A binder for this site on a cupin domain-containing protein from the Terrabacteria group must satisfy two kinds of chemistry at once. Hydrophobic side chains on a helix offer surface to bury, while nearby loops and strands present hydroxyls, backbone groups and a carboxylate that need partners once water is displaced.

Target sequence: MEIEREGQPATLGTGHAAVRFSNPTTGGDVMPTIRAEFHRLRAGAVSEPRREVGSSVWQVFAGSGSVSISGIKHLLDRGDLFVVPSWAEYQLTSGDGLDLFRFSDAPIFEALGLYRIEVGR

Starting nanobody: EVQLVESGGGLVQAGESLRLSCAASGSTSGILFWGWYRQPPGKQREGVAAITWLGTIDYAESVKGRFAISKANAKNTVYLQMNSLRPEDTAVYYCKVYRGYRSYWGQGTQVTVSS

Predicted complex (target, then binder):
Amino acid sequence: MEIEREGQPATLGTGHAAVRFSNPTTGGDVMPTIRAEFHRLRAGAVSEPRREVGSSVWQVFAGSGSVSISGIKHLLDRGDLFVVPSWAEYQLTSGDGLDLFRFSDAPIFEALGLYRIEVGR
Amino acid sequence: EVQLVESGGGLVQAGESLRLSCAASGSTSGILFWGWYRQPPGKQREGVAAITWLGTIDYAESVKGRFAISKANAKNTVYLQMNSLRPEDTAVYYCKVYRGYRSYWGQGTQVTVSS
């Protein structure tokens, strides 16, 4: 399977942008079962709080910062991995810049009709 | 290729329990999703419960707290425990998996809940 960057990054809050990788054959997610994204937060940026059905694994590609998951803060450095469980509220905070990959099972729940998302509380 | 066989359906009275099984055979390595769907009489098929490759479990709102999905990896079998059954749970229940880019369905098992 080939992964490509597509479209312009979406703004997810002040200083927070993301791009979803797509399957060039179908135009959809990289796989019917996996969503892949790249996220960038500018220095000092704080993402909007979010929760969604489906779990995600994040990897810090570059930079530093923190993530709050269900109200508990975790410091982040390059190479760190963390999991956001389904429907857990999370919020990212950038130190001097924070770049992350994100992989989730959201496409499965979209196909089942069970997907939900809340942004900004 | 994956073949799925559901079992455990039947006729029960409201308030009773049933346990459905879905056994997978064939090329079962690399399955990234196990799910249960149901088709009530005269309605479209709807998602009921799922387990994903990340271990995420979720349910349709109408069955939360009453149904539980589980998986026995050594047996390549997924289960749906259905407690406190109601007449509106009457449907043909289907098992589904995703392997690679393809989905596979069982033939279904009838569950009928009388009042």

All structures and outcomes here, whether gains, losses or no change, are computational predictions rather than measurements. Numbering runs sequentially along each chain, not by an antibody convention. Each step mutates the parent, the best design so far, and is judged against it.

## Step 1: Y101D

Tyr101, in the binder's CDR3, rests against the target's Met1 and Pro32. With Y101D, the model finds binding much less likely. No reliable pose emerges, perhaps because a small carboxylate poorly covers these nonpolar residues.

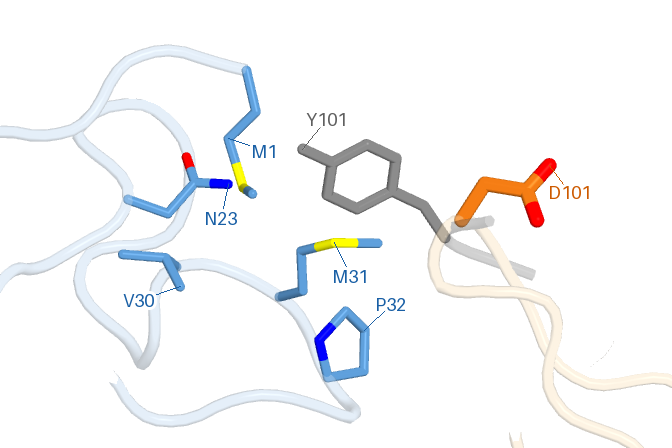
Y101D overlaid on the parent's pose near Met1 and Pro32, with the old side chain gray, the new one orange and target residues blue. These views use one predicted model apiece and draw its polar contacts as dashes; the text goes by what most predictions agree on, which may be fewer bonds.

## Step 2: Y101W

Y101W enlarges the same ring beside the target's Met1 and Pro32. This variant is far less likely to bind, by the model. Its placement is uncertain, suggesting that aromatic character alone is insufficient here.

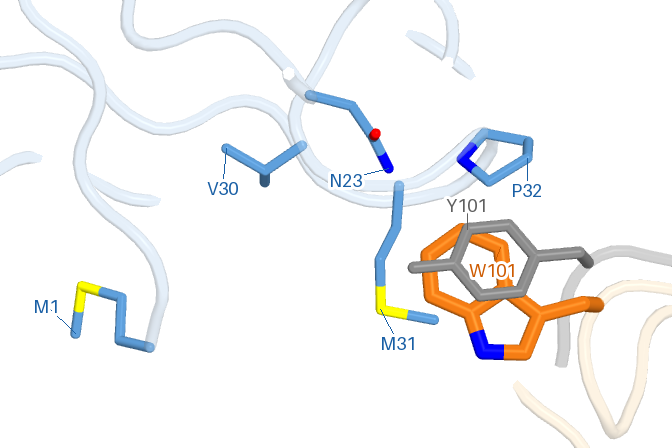
Y101W near target Met1 and Pro32.

## Step 3: Y98W

Y98W replaces a CDR3 tyrosine lying against the target's Pro32 and Thr33. Binding becomes more likely in the model, and the variant becomes the parent. Tryptophan keeps both contacts, while binder Leu32 newly reaches target Ile34, so the benefit may be indirect.

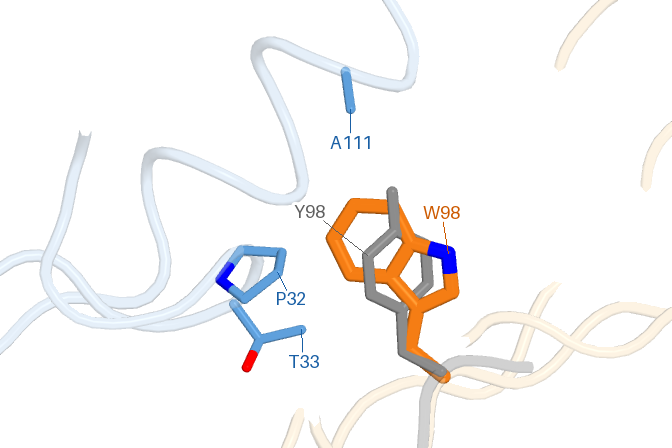
Y98W near target Pro32 and Thr33.

## Step 4: W98N

W98N exchanges that indole, against the target's Pro32 and Thr33, for a small amide. The model rates this design much more likely to bind, and it is carried forward. Asparagine touches only Thr33. A compact polar group may suit this loop, though no new hydrogen bond explains the gain.

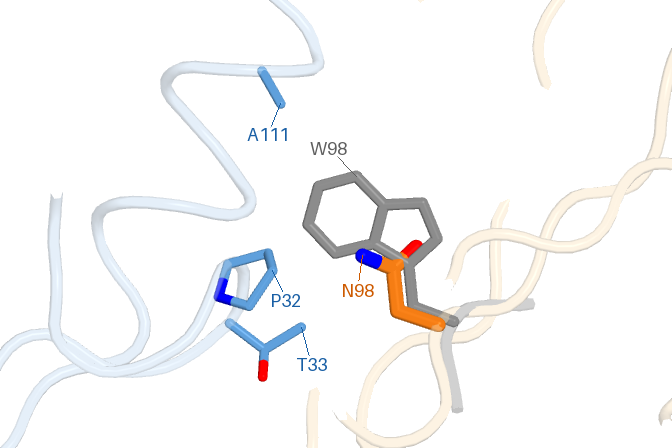
W98N near target Pro32 and Thr33.

## Step 5: T52D/L54I

In CDR2, Thr52 hydrogen-bonds to the target's Asp105 and contacts its Ile108 and Phe109; binder Leu54 meets target Ser55, Ser104 and Asp105. T52D/L54I sharply lowers the modelled likelihood of binding. No dependable pose remains. Repulsion between aspartates is plausible, but neither mutation is isolated.

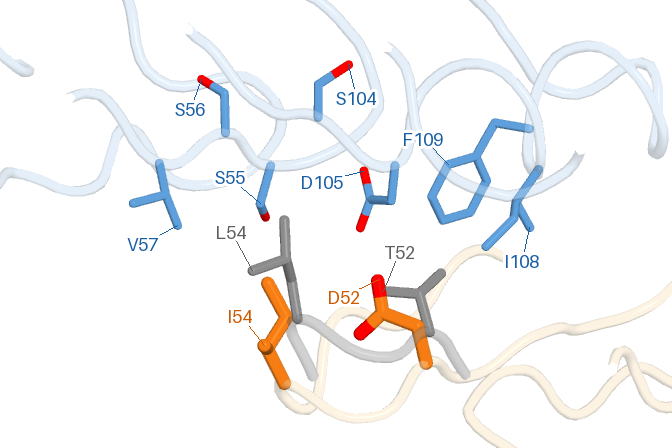
T52D/L54I overlaid on the parent's pose near target Ser55, Asp105 and Phe109.

## Step 6: F33D

F33D removes a CDR1 ring that leans on the target's helical Ile108 and Leu112. By the model, binding is far less likely. The complex cannot be placed with confidence, possibly because charge is costly beside these hydrocarbons.

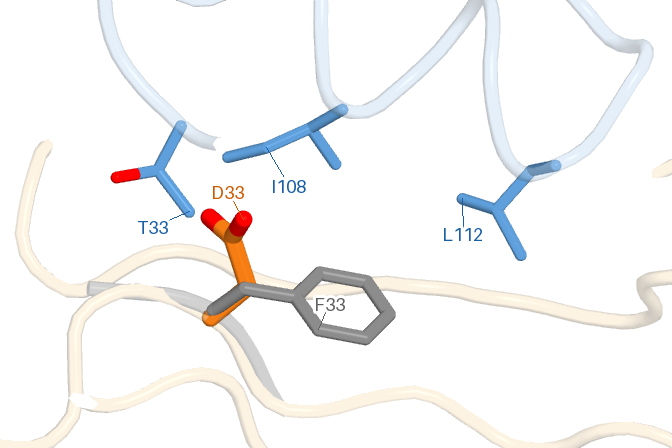
F33D overlaid on the parent's pose near target Ile108 and Leu112.

## Step 7: L32F/Y59Q

L32F/Y59Q alters CDR1 Leu32, which contacts the target's Thr33 and Ile34, and CDR2 Tyr59, which grazes its Leu114. The pair makes predicted binding much less likely. The pose becomes doubtful; phenylalanine may crowd the site, but either mutation could be responsible.

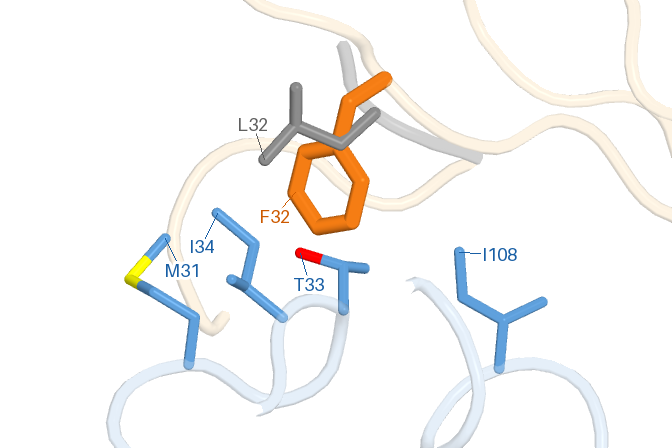
L32F overlaid on the parent's pose near target Thr33 and Ile34.

## Step 8: D58A

D58A trims a CDR2 aspartate resting on the target's Phe109. The model judges the result far less likely to bind. Alanine still touches Phe109, so the contacts leave the loss unexplained.

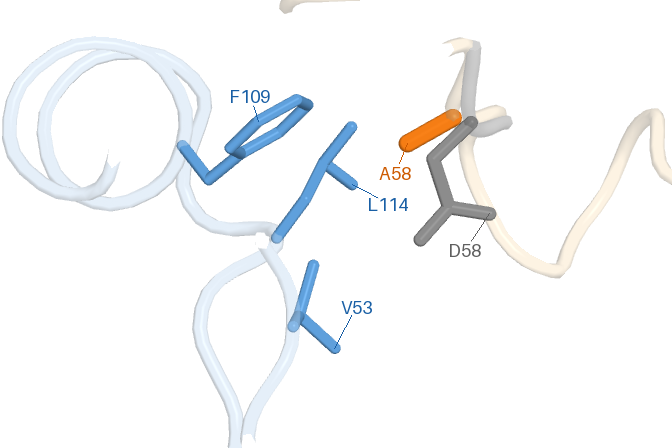
D58A near target Phe109 and Leu114.

## Step 9: W53Y/T56A

CDR2 Trp53 hydrogen-bonds to the backbone of target Thr33 and contacts its Ile34 and Asp105. Binder Thr56 hydrogen-bonds to target Ser55 and Asp105 and touches Phe109. After W53Y/T56A, the modelled chance of binding falls steeply. No trustworthy pose results, perhaps because both original donors disappear together.

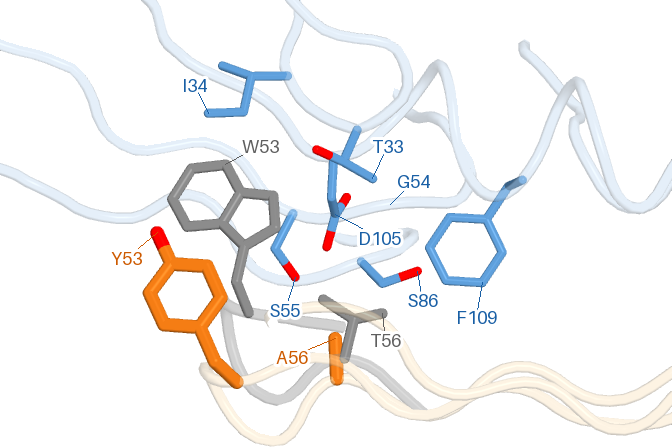
W53Y/T56A overlaid on the parent's pose near target Thr33, Ser55 and Asp105.

## Step 10: T56H

T56H changes only the threonine bridging the target's Ser55 and Asp105. The model considers binding much less likely. It settles on no pose; an imidazole probably cannot reproduce the short hydroxyl's geometry.

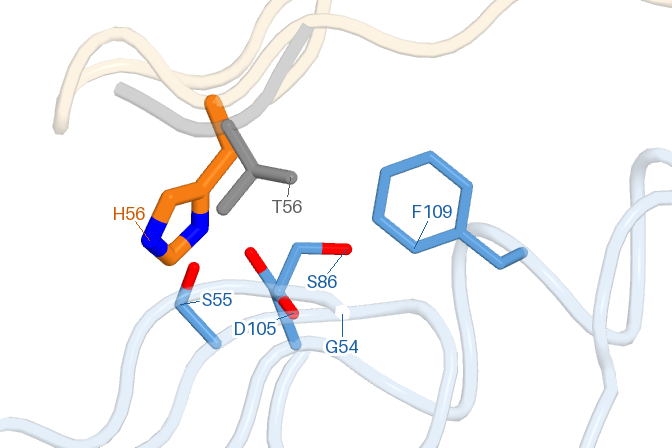
T56H overlaid on the parent's pose near target Ser55 and Asp105.

## Step 11: N98L

N98L puts a similarly sized hydrocarbon where asparagine meets the target's Thr33. This design is far less likely to bind, according to the model. Leucine keeps the contact, and binder Tyr101 even gains hydrogen bonds to target Asn23 and the Val30 backbone. Lost polarity may matter, but the contacts do not explain the drop.

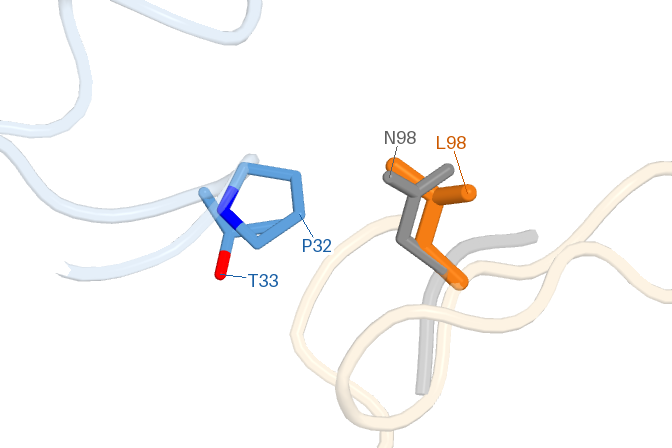
N98L near target Pro32 and Thr33.

## Step 12: F33I

F33I substitutes a branched chain for the ring against the target's Ile108 and Leu112. Predicted binding becomes much less likely. The nanobody adopts a different pose, with isoleucine just brushing target Ile3, so hydrophobicity alone apparently does not hold this position.

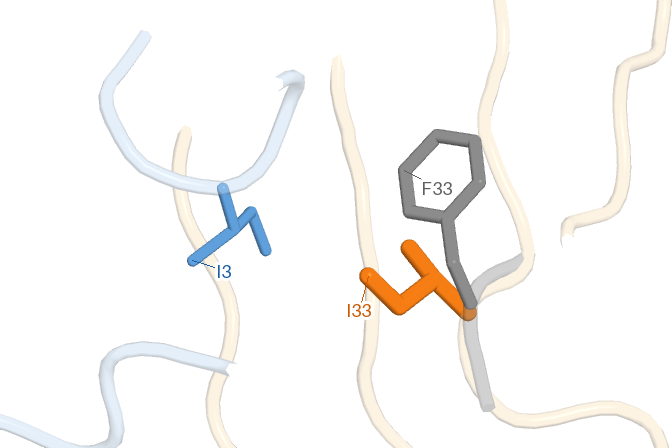
F33I near target Ile3, with the parent overlaid on the new pose.

## Step 13: W53R/Y101I

W53R/Y101I replaces the tryptophan bonded to the target's Thr33 backbone and the tyrosine now lying against its Met31 and Pro32. The model makes binding far less likely. It offers no secure pose, and the two lost rings cannot be assessed separately.

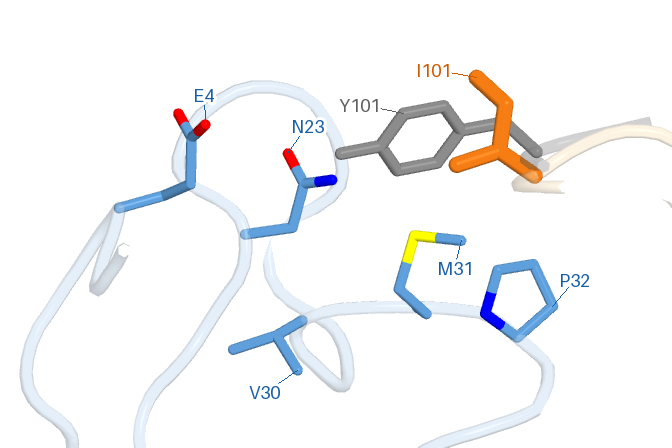
Y101I overlaid on the parent's pose near target Met31 and Pro32.

## Step 14: W53I/L54I

W53I/L54I changes adjacent CDR2 residues that both touch the target's Asp105. The variant is much less likely to bind, by the model. Its position is unresolved. Losing the indole donor or adding branching near the backbone could each disturb the loop.

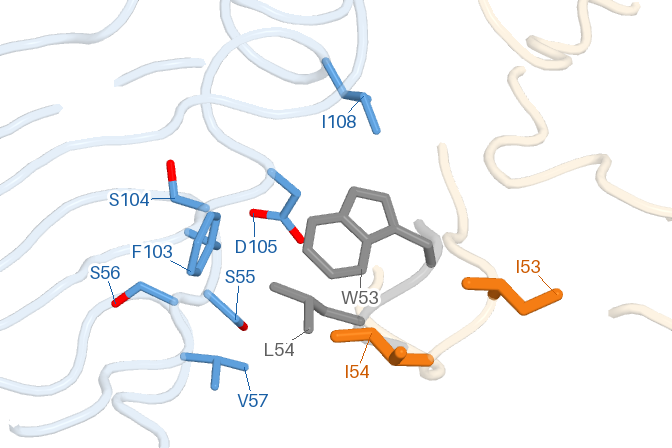
W53I/L54I overlaid on the parent's pose near target Ser55, Ser104 and Asp105.

## Step 15: G100Y/Y101A

G100Y/Y101A shifts the CDR3 ring one position earlier; binder Gly100 skims the target's Met31 and Pro32, which Tyr101 contacts more fully. Binding is far less likely in the model. No convincing pose forms, perhaps reflecting lost glycine flexibility, the displaced ring, or both.

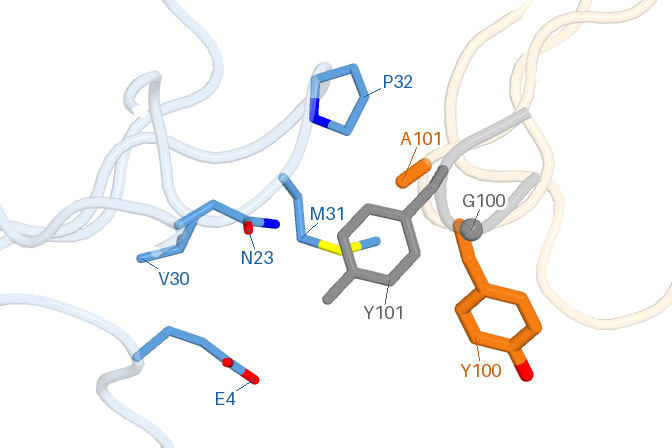
G100Y/Y101A overlaid on the parent's pose near target Met31 and Pro32.

## Step 16: F33L/T56L

F33L/T56L puts leucines in place of the ring on the target's Ile108 and Leu112 and the threonine bonded to its Ser55 and Asp105. The predicted likelihood of binding drops heavily. The pose is unreliable. Leucine cannot supply threonine's hydrogen bonds, though either mutation may contribute.

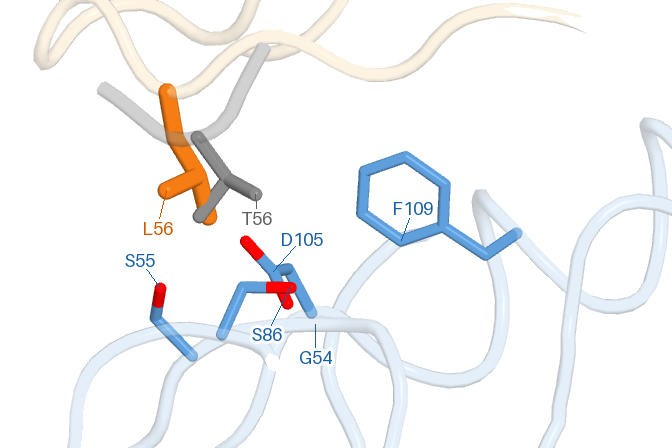
T56L overlaid on the parent's pose near target Ser55 and Asp105.

## Step 17: D58V

D58V makes the aspartate beside the target's Phe109 hydrophobic. By the model, the design is much less likely to bind. Valine touches Phe109 and Leu114, and binder Tyr101 gains hydrogen bonds to target Asn23 and the Val30 backbone. These added contacts do not account for the decline.

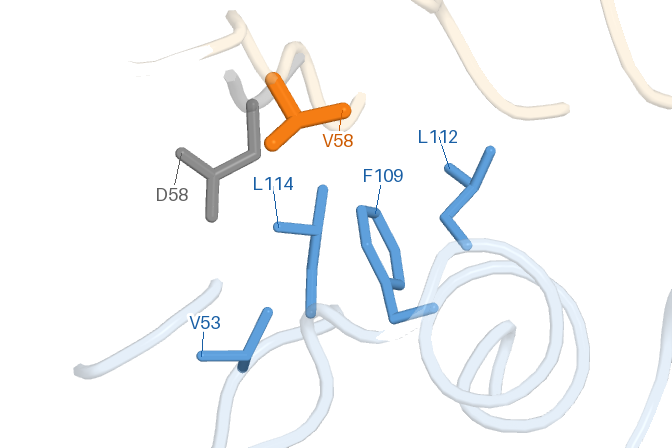
D58V near target Phe109 and Leu114.

## Step 18: N98H

N98H swaps the amide at the target's Thr33 for a polar ring. The model finds binding less likely. Histidine retains that contact, but binder Leu32 loses target Ile34, hinting again that position 98 influences CDR1 packing.

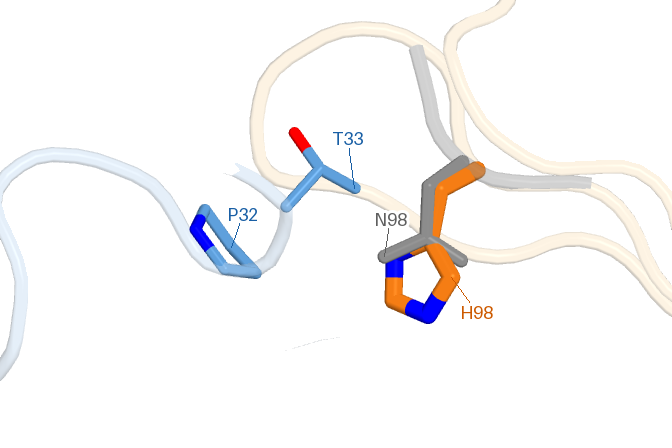
N98H near target Pro32 and Thr33.

## Step 19: F33S/D58A

F33S/D58A shrinks the phenylalanine on the target's Ile108 and Leu112 and the aspartate on its Phe109. The model rates this variant more likely to bind, and it replaces the parent. Serine touches only Ile108, alanine keeps Phe109, and binder Leu54 loses target Ser104. Since D58A alone is strongly unfavorable, F33S makes the difference in that background, although serine is untested alone. The smaller pair may let the helix settle differently; the contacts do not establish why.

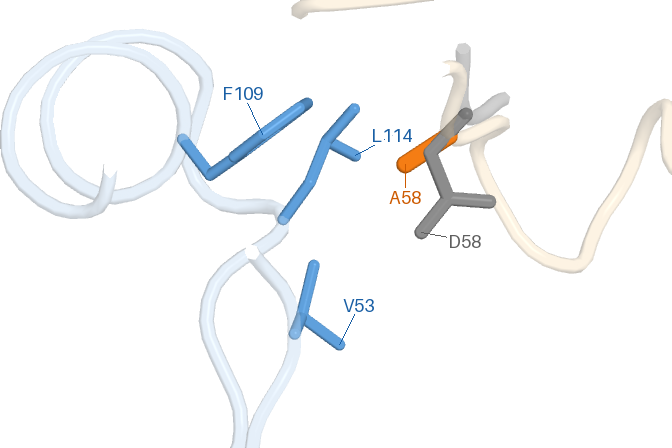
D58A near target Phe109 and Leu114.

## What the target wants

The best design carries F33S/D58A/Y98N relative to the start. The model finds it far more likely to bind and is confident of its interface.

Final sequence: EVQLVESGGGLVQAGESLRLSCAASGSTSGILSWGWYRQPPGKQREGVAAITWLGTIAYAESVKGRFAISKANAKNTVYLQMNSLRPEDTAVYYCKVNRGYRSYWGQGTQVTVSS

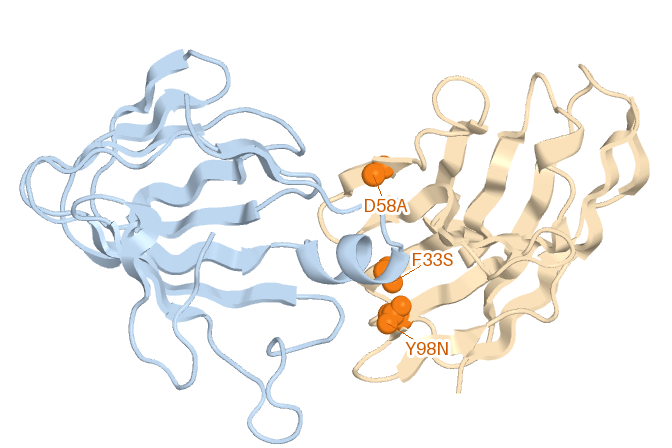
The final complex, with the target pale blue, the binder pale orange and side chains differing from the start as orange spheres.

The predictions favor a CDR2 that satisfies the target's polar groups precisely. Short hydroxyls at binder positions 52 and 56 bond to target Asp105, the latter also to Ser55, and the indole of binder Trp53 bonds to the target's Thr33 backbone. Binder Leu54 fits alongside, against target Ser55, Val57 and Asp105. Of these four binder positions, only 56 is tested singly.

Around this core, the modelled interface sets binder Leu32 against target Thr33 and Ile34, and framework Tyr37 against target Leu112. At the edge, binder Glu61 forms a salt bridge with target Arg116. In CDR3, the predictions prefer a compact amide at 98 and tyrosine at 101. Facing the helix, they favor serine at 33 and alanine at 58 as a pair.

They argue against aspartate or isoleucine at binder position 33, histidine at 56, leucine or rings at 98, aspartate or tryptophan at 101, and alanine or valine at 58 while the binder keeps Phe33. Extra contacts alone are a poor guide to predicted binding at this site.